Engineer: A tryptophan in a loop marks the site on our target, the Tctex-type light chain of dynein from Chloropicon.

The target sequence is MDIPAAGLDKADIETTVREAVGSTLGKSTFIHNKVDGWIAKVMETCLKRLAQSAKQYKYVVSCQIMQNAGAGSCVTSTYSWDPRTDDCITVDWQNDHILCIVSVYWLAV

The starting design, an 86-residue minibinder, is SIAAIKQQLIDLARFPDEDSEERVEELARELARELGELLDVDIEPGPRRIRIPGSDAEFLMVQFPVVYPDDDDVPEFYFGILVEVN

Predicted starting complex, target first:
């Protein structure tokens, strides 16, 4: 079965990102010395899965992880990625302890 | 500005050349400086080259913690960015 002929679908990218974040963070508590590893794993997992599904694109992935203590929203809004970009999506994910924000840009090659 | 740095990183991913890794590292340091000024904190980026298994592509990963300028030295969040450089 062919991969859909339409271009990259934002909803499919969002699903891919949410699955990557969920598989990495799951129900973890916020552990300061693990966050760097979590960020790397999220970005690598996103990239691997996106590249498998749509090989005609290059990607830029960013990831922010912060403690879910009710204070994180103001920092995110201060320097969040611009949503106007046609080839960009931002996914907000959280569990009871962690907020994770992933942005994906895709570039036709 | 942060938006301008973002656009430059996107442009480097789209049109890579032999100097792309150095340019991404420089932009990462500029991003850390701009974020540090905005948040009044010290940020030291730690760029490193990585390769994803099963791919010939090389990536530059830049990660850094961001600590708010209150009395708490614990980082409020961590930031990372992954850019293809070849």
């Amino acid at each position: 079965m062919d991969i859909p002929a339409a271009g990259l679908d934002k909803a499919d990218i969002e699903t891919t990102v949410r699955e990557a974040v969920g598989s990495t963070l799951g129900k973890s508590t916020f552990i300061h010395n693990k966050v760097d590893g979590w960020i790397a794993k999220v970005m690598e997992t996103c990239l691997k899965r996106l590249a498998q599904s749509a090989k005609q694109y290059k990607y830029v992935v960013s990831c922010q992880i912060m403690q879910n203590a009710g204070a994180g929203s103001c920092v995110t809004s201060t320097y969040s990625w611009d949503p106007r970009t046609d080839d960009c999506i931002t996914v907000d994910w959280q569990n009871d302890h962690i907020l994770c924000i992933v942005s994906v840009y895709w570039l036709a090659v | 500005s942060i938006a301008a740095i973002k656009q430059q990183l996107i442009d480097l991913a789209r049109f890579p050349d032999e100097d792309s890794e150095e340019r991404v590292e420089e932009l990462a340091r500029e991003l850390a400086r701009e974020l540090g000024e905005l948040l009044d904190v010290d940020i030291e980026p730690g760029p490193r080259r990585i390769r994803i298994p099963g791919s010939d592509a090389e990536f530059l990963m830049v990660q850094f913690p961001v600590v708010y300028p209150d009395d708490d030295d614990v980082p409020e969040f961590y930031f990372g960015i992954l850019v293809e450089v070849n």

Analyst: That tryptophan is target W81. Every structure and outcome here is a computed view of the interface, with nothing measured in a lab. Each trial mutates the best binder so far, the working design. The starting design has no reliable predicted placement on the target, so its residues have no contacts to describe.

Engineer: Trial 1 puts I2E in the binder's first helix, V74F in a loop, and I81K and L82R in its third strand. Does that make a weaker binder?

Analyst: Yes, weaker in the prediction. The variant has no reliable placement either, so contacts cannot say why.

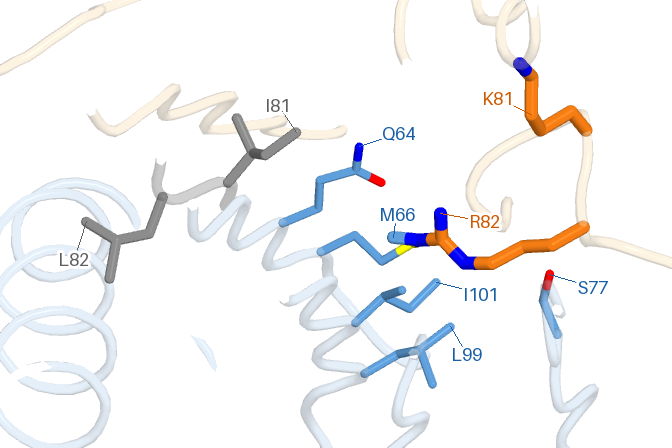
L82R and I81K near target Q64, M66 and L99, with the old binder laid onto the new pose, old side chains gray, new ones orange and target residues blue. Only one of the repeated predictions is pictured each time, with dashes for its possible hydrogen bonds; the discussion ignores those that don't recur across predictions.

Engineer: How would F59N in the second strand, with Y78W, F79Q and L82E in the third, change engagement with the target?

Analyst: They weaken predicted engagement. The pose stays uncertain, and no single mutation can be blamed.

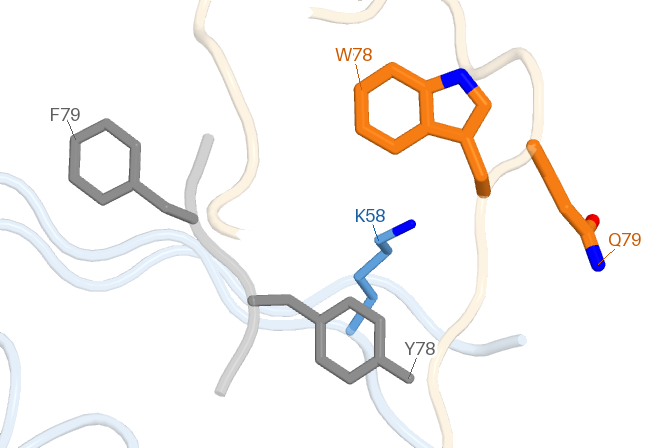
Y78W and F79Q near target K58, with the old binder laid onto the new pose.

Engineer: How should a variant with L39Q in the second helix, plus E76K, F79Y and L82E in the third strand, rank against the working design?

Analyst: Below it in predicted binding, again without a dependable interface to inspect.

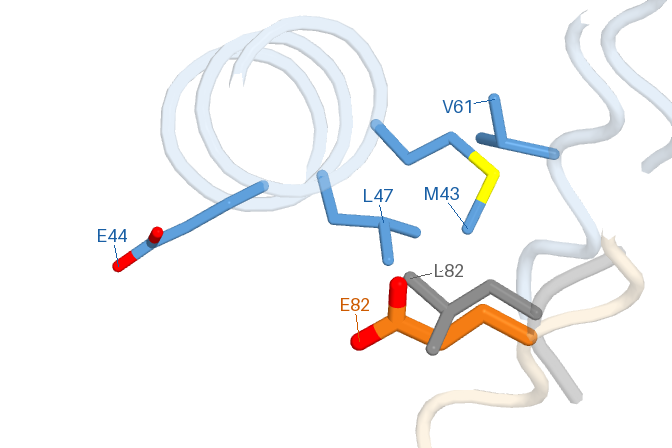
L82E with target M43, E44, L47 and V61.

Engineer: If the binder carried K6V and L38S in its helices and F77W and I81Q in its third strand, would binding get stronger?

Analyst: No, it is expected to weaken instead. Making two hydrophobic side chains polar might disturb the binder's packing, but that is a guess without a settled pose.

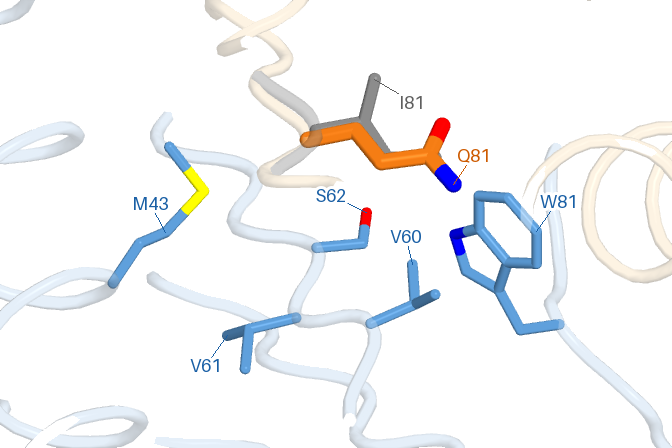
I81Q with target V60, S62 and W81.

Engineer: Do I10L in the first helix, M61L in the second strand, Y68W in a loop and E84L in the third strand improve recognition?

Analyst: No, modelled recognition worsens. Where this variant sits is unresolved, and so is the cause.

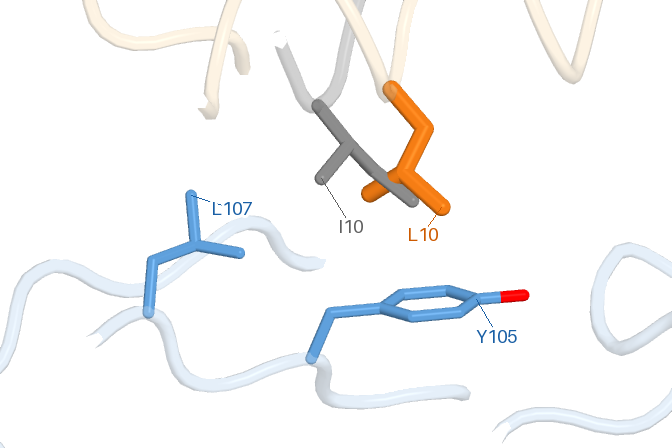
I10L with target Y105 and L107.

Engineer: Trial 6 combines R14Y in the first helix, I50F in the first strand, E84L, and N86D at the chain's end. Is that a weaker binder?

Analyst: Yes, it is predicted to be weaker, with no trustworthy contacts. It shares E84L with the previous trial, but neither isolates that mutation.

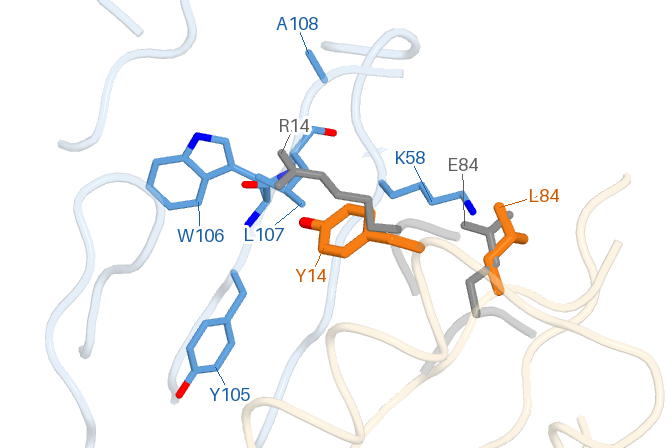
R14Y and E84L with target K58, Y105 and L107.

Engineer: How would F77M alone, in the third strand, change engagement?

Analyst: It leaves computed engagement about unchanged. Trading the rigid ring for a flexible methionine is not enough to settle the pose, and the mutation is not kept.

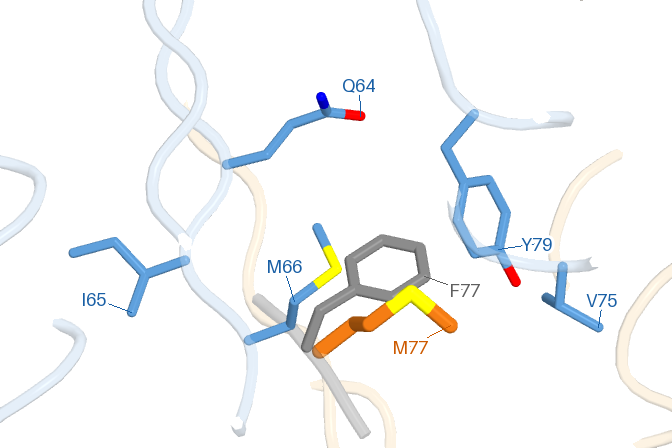
F77M with target M66, V75 and Y79.

Engineer: Where should R14K, in the first helix, rank?

Analyst: About level with the working design in predicted binding, and still without a clear placement. Lysine preserves the positive charge, which may be why little changes. It is not kept either.

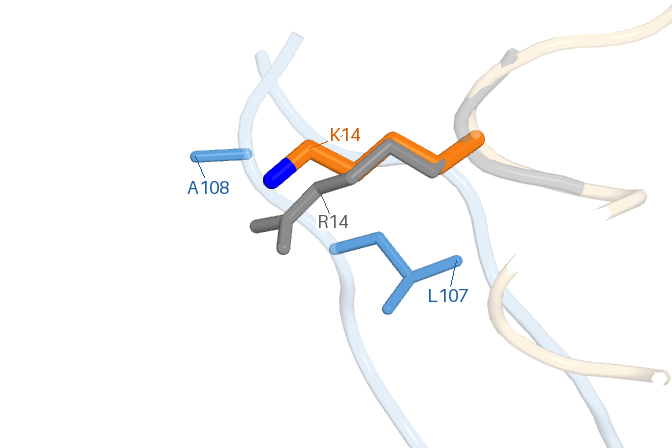
R14K with target L107 and A108.

Engineer: With A13Y and R14W in the first helix, and Y78M and L82P in the third strand, would binding get stronger?

Analyst: No, it is predicted to weaken. Proline lacks the backbone NH used in strand pairing, which could contribute, though the pose is too uncertain to tell.

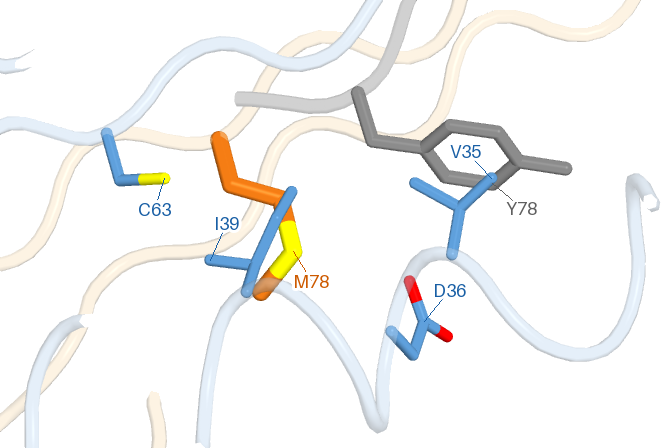
Y78M near target V35, D36 and I39, with the old binder laid onto the new pose.

Engineer: Do L38Y in the second helix, F79Y and G80S in the third strand, and the terminal N86A improve recognition?

Analyst: No, predicted recognition worsens, with no reliable contacts to explain it. The starting sequence remains the working design.

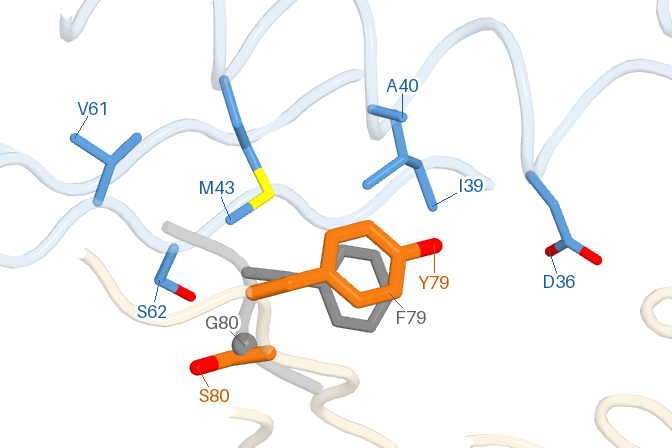
F79Y and G80S near target I39, M43 and S62, with the old binder laid onto the new pose.

Engineer: Trial 11 makes E76P, F77M, F79Q and E84Q, all in the third strand. Might you tell me whether this binder is weaker?

Analyst: Not weaker; it is predicted to be stronger, in fact, and all four mutations enter the working design. The binder now takes a definite position. Its M77 rests against target M66 and V75, its Q79 lies against target Q64, and its P76 only grazes target I65, M66 and Q67. Binder Q84 contacts target K58 and hydrogen bonds to the backbone of target Y59 through both its backbone and its side chain.

Glutamine can donate hydrogen bonds where glutamate cannot, which may help secure the strand. Still, the credit belongs to the group: F77M alone changes little, and F79Q also appears in a losing combination.

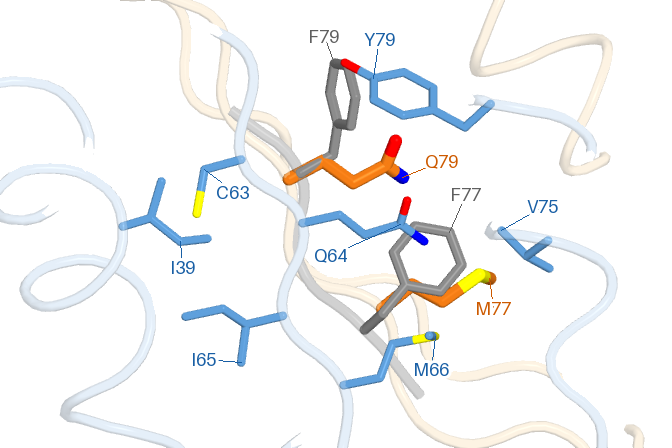
F79Q and F77M with target Q64, M66, V75 and Y79.

Engineer: Binder R14 now forms a salt bridge with target D86. How would R14D change engagement?

Analyst: It weakens modelled engagement. The salt bridge disappears, and the aspartate merely brushes target K58, L107 and A108. A short, negative side chain probably cannot replace arginine's reach and charge.

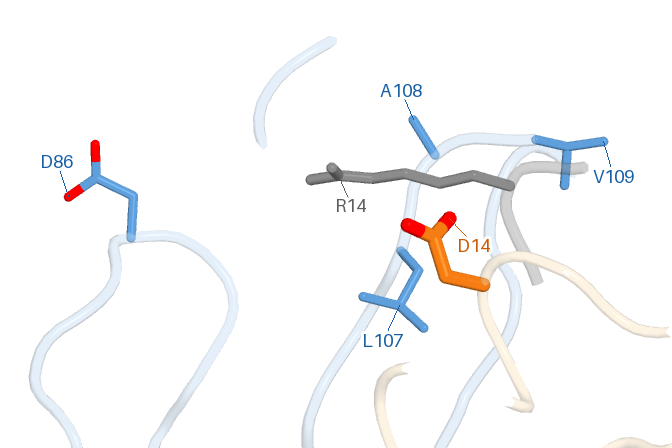
R14D with target D86, L107 and A108.

Engineer: Take K6R, M61L, M77F and N86Q. Binder K6 lies against target W81, M61 against target A40, M43 and E44, and M77 against target M66 and V75, while N86 grazes target K58. How should the variant rank?

Analyst: Far below the working design in predicted binding, and the defined pose is lost. The two flexible methionines may fit where a branched leucine or a rigid ring does not, but any of the four mutations could be responsible.

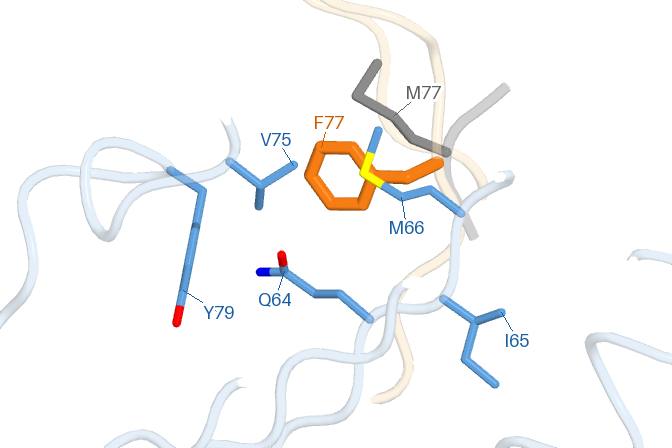
M77F with target M66, V75 and Y79.

Engineer: Binder F59 touches target L47, the loop residue P75 touches target M66, P76 skims target I65 to Q67, and Q84 holds target K58 and Y59. Would F59L, P75D, P76F and Q84V strengthen binding?

Analyst: No, predicted binding weakens sharply, and the binder no longer has a clear placement. Valine cannot make glutamine's side-chain hydrogen bond, and replacing two prolines may loosen the entry to the strand. The trial cannot separate these possibilities.

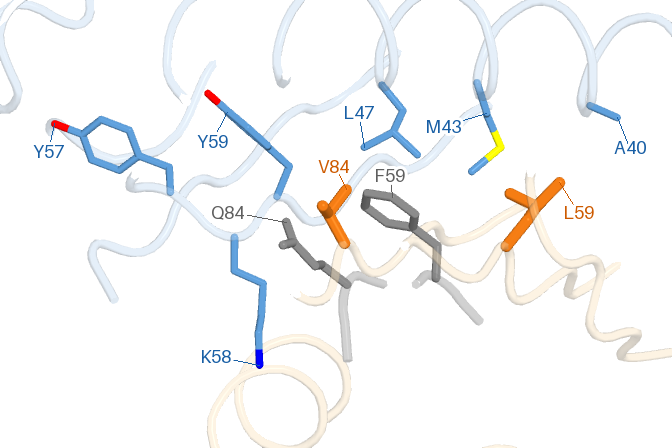
Q84V and F59L with target L47, K58 and Y59.

Engineer: Trial 15 is R14L, L35I, Y78A and Q84R. Binder R14 pairs with target D86, L35 in the second helix touches target Y79, and Q84 bonds to target Y59. Binder Y78 nestles among target F30, H32 and V35, hydrogen bonds to that histidine, and pairs its backbone with target I65. Does recognition improve?

Analyst: No, computed recognition worsens. Binder A78 keeps only the backbone pairing, I35 has no lasting contact, and R84 just grazes target K58. Binder V83 also loses target V60. There are gains, including binder L14 against target V60, W106 and L107, and binder V66 against target F30. They apparently fail to repay the loss of the aromatic packing and polar bonds.

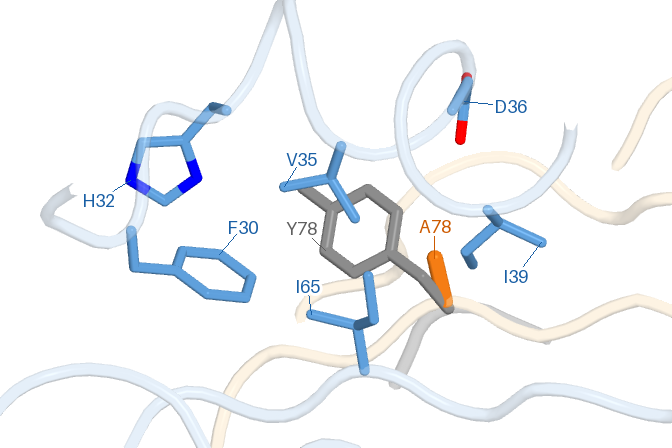
Y78A with target F30, H32, V35 and I65.

Engineer: Consider E25R, V74T, L82A and V85I. Binder E25, in the second helix, and the loop residues V74 and V85 make no lasting target contact. Binder L82 leans on target M43 and L47 and pairs its backbone with target V61. Is the result a weaker binder?

Analyst: Not weaker; the prediction is stronger, and all four mutations are carried forward. Binder A82 gives up the side-chain packing but keeps the backbone bond, T74 meets target Y79, and R25 and I85 still lack steady contacts. Elsewhere, binder I52 reaches target A51, while the backbones of binder P53 and G54 hydrogen bond to target Q52 and K55, respectively. The smaller alanine may let that loop settle against the target's helix, although its effect is not isolated.

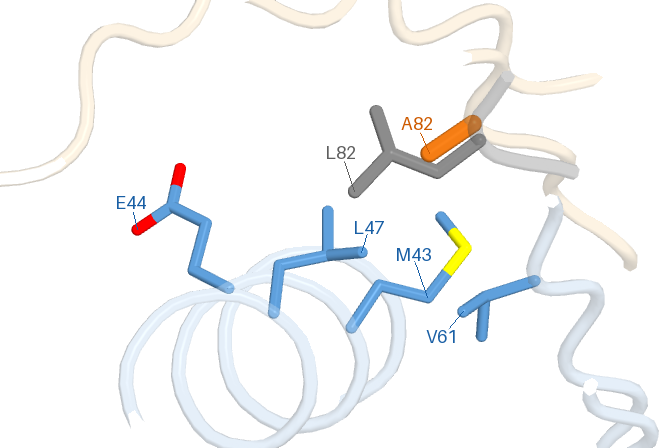
L82A with target M43, L47 and V61.

Engineer: How would K6L, Q63Y, P75M and Q84W change engagement? Binder K6, Q63 in the second strand, and Q84 hydrogen bond to the target backbone at S80, D36 and Y59, respectively, and binder P75 touches target M66.

Analyst: They weaken predicted engagement. Binder L6 contacts target W81 and P83, Y63 contacts target D36 and I39, M75 contacts target Q67, and W84 contacts target A51, K58 and Y59. Position 84 keeps its backbone pairing, but the side-chain hydrogen bonds are gone, as are the loop contacts with target A51 and K55. Added bulk seems a poor substitute for those bonds.

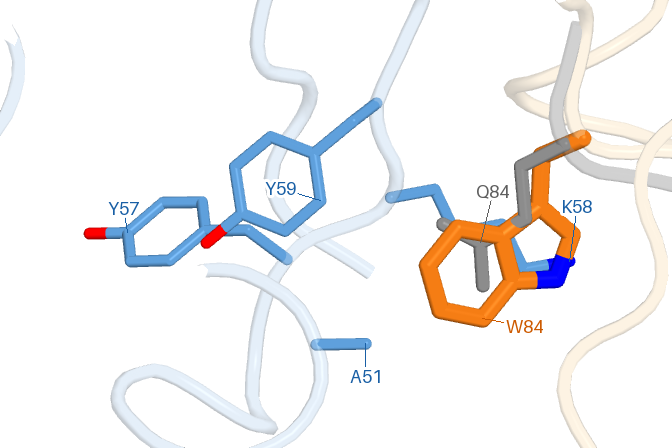
Q84W with target A51, K58 and Y59.

Engineer: Now take A13I, A57Y, T74F and Q84E. The backbone of binder A13 bonds to target K58, the loop residue A57 grazes target A51, T74 touches target Y79, and Q84 holds target K58 and Y59. Where does this variant rank?

Analyst: Far below the working design in modelled binding, with no dependable pose. Glutamate might look attractive beside target K58, but its side chain cannot donate a hydrogen bond to a backbone carbonyl. Crowding by the three larger side chains is also plausible.

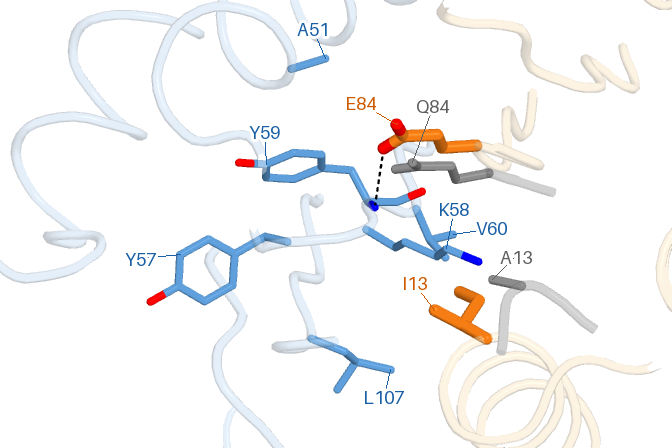
Q84E and A13I with target K58, Y59, V60 and L107.

Engineer: Binder P76 makes only glancing contact with target I65 and M66. If the binder carried P76R, would binding get stronger?

Analyst: Yes, much stronger in the prediction, and the mutation is kept. Binder R76 lies against target F30 and H32. Binder R14 gains a hydrogen bond to the backbone of target A108, P16 meets target K58, and L38 meets target T78, while binder P75 leaves target M66 and M77 leaves target Q64.

Arginine's long chain and flat guanidinium group suit aromatic rings, and removing proline may also relax the strand. Lysine and phenylalanine appear here only in losing combinations, so whether either could serve is unknown.

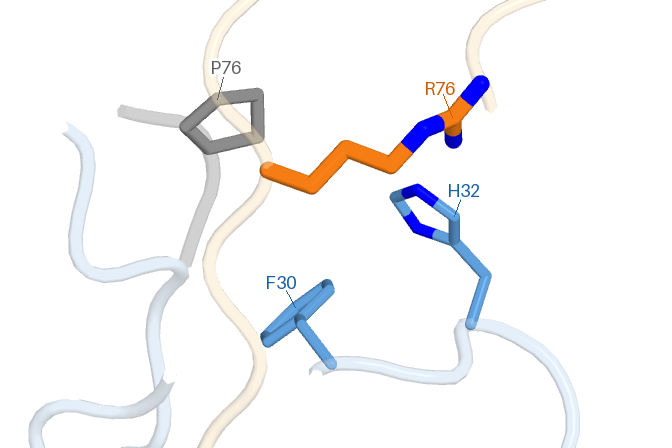
P76R with target F30 and H32.

Engineer: Which design is best overall?

Analyst: The one carrying E25R, V74T, E76R, F77M, F79Q, L82A, E84Q and V85I relative to the start. It is predicted to bind far better, with a well-defined interface.

Its sequence is SIAAIKQQLIDLARFPDEDSEERVRELARELARELGELLDVDIEPGPRRIRIPGSDAEFLMVQFPVVYPDDDDTPRMYQGIAVQIN

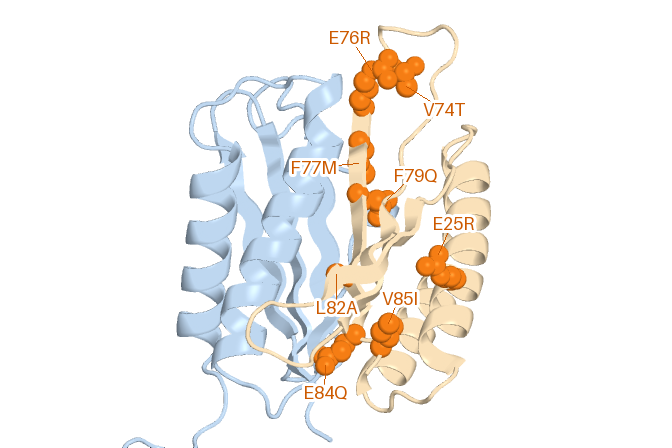
The whole final complex, with the target pale blue, the binder pale orange and side chains that differ from the start as orange spheres.

Engineer: What does this target want from a binder?

Analyst: The predictions favor a strand that pairs with the target's own, with binder Y78, G80, A82 and Q84 bonding backbone to backbone with target I65, C63, V61 and Y59. At one end, they favor arginine at binder position 76 and tyrosine at 78, against target F30 and H32. At the other, they favor a small residue at 82 and glutamine at 84. Flexible M77 and polar Q79 face target M66 and Q64, though these last four choices succeed only within groups of mutations.

On one flank, binder I52, F59 and M61 cover the target helix around M43 and L47, beside a salt bridge from binder R48 to target E44. On the other, binder K6, I10 and I81 gather around target W81, binder L35 and L39 meet target Y79, and the long, positive R14 reaches target L107 and A108.

The predictions disfavor aspartate at binder position 14, and combinations that remove the ring at 78, replace the methionines at 61 and 77, or give up glutamine at 84. They also disfavor gaining hydrophobic contact at the cost of hydrogen bonds to the target's backbone.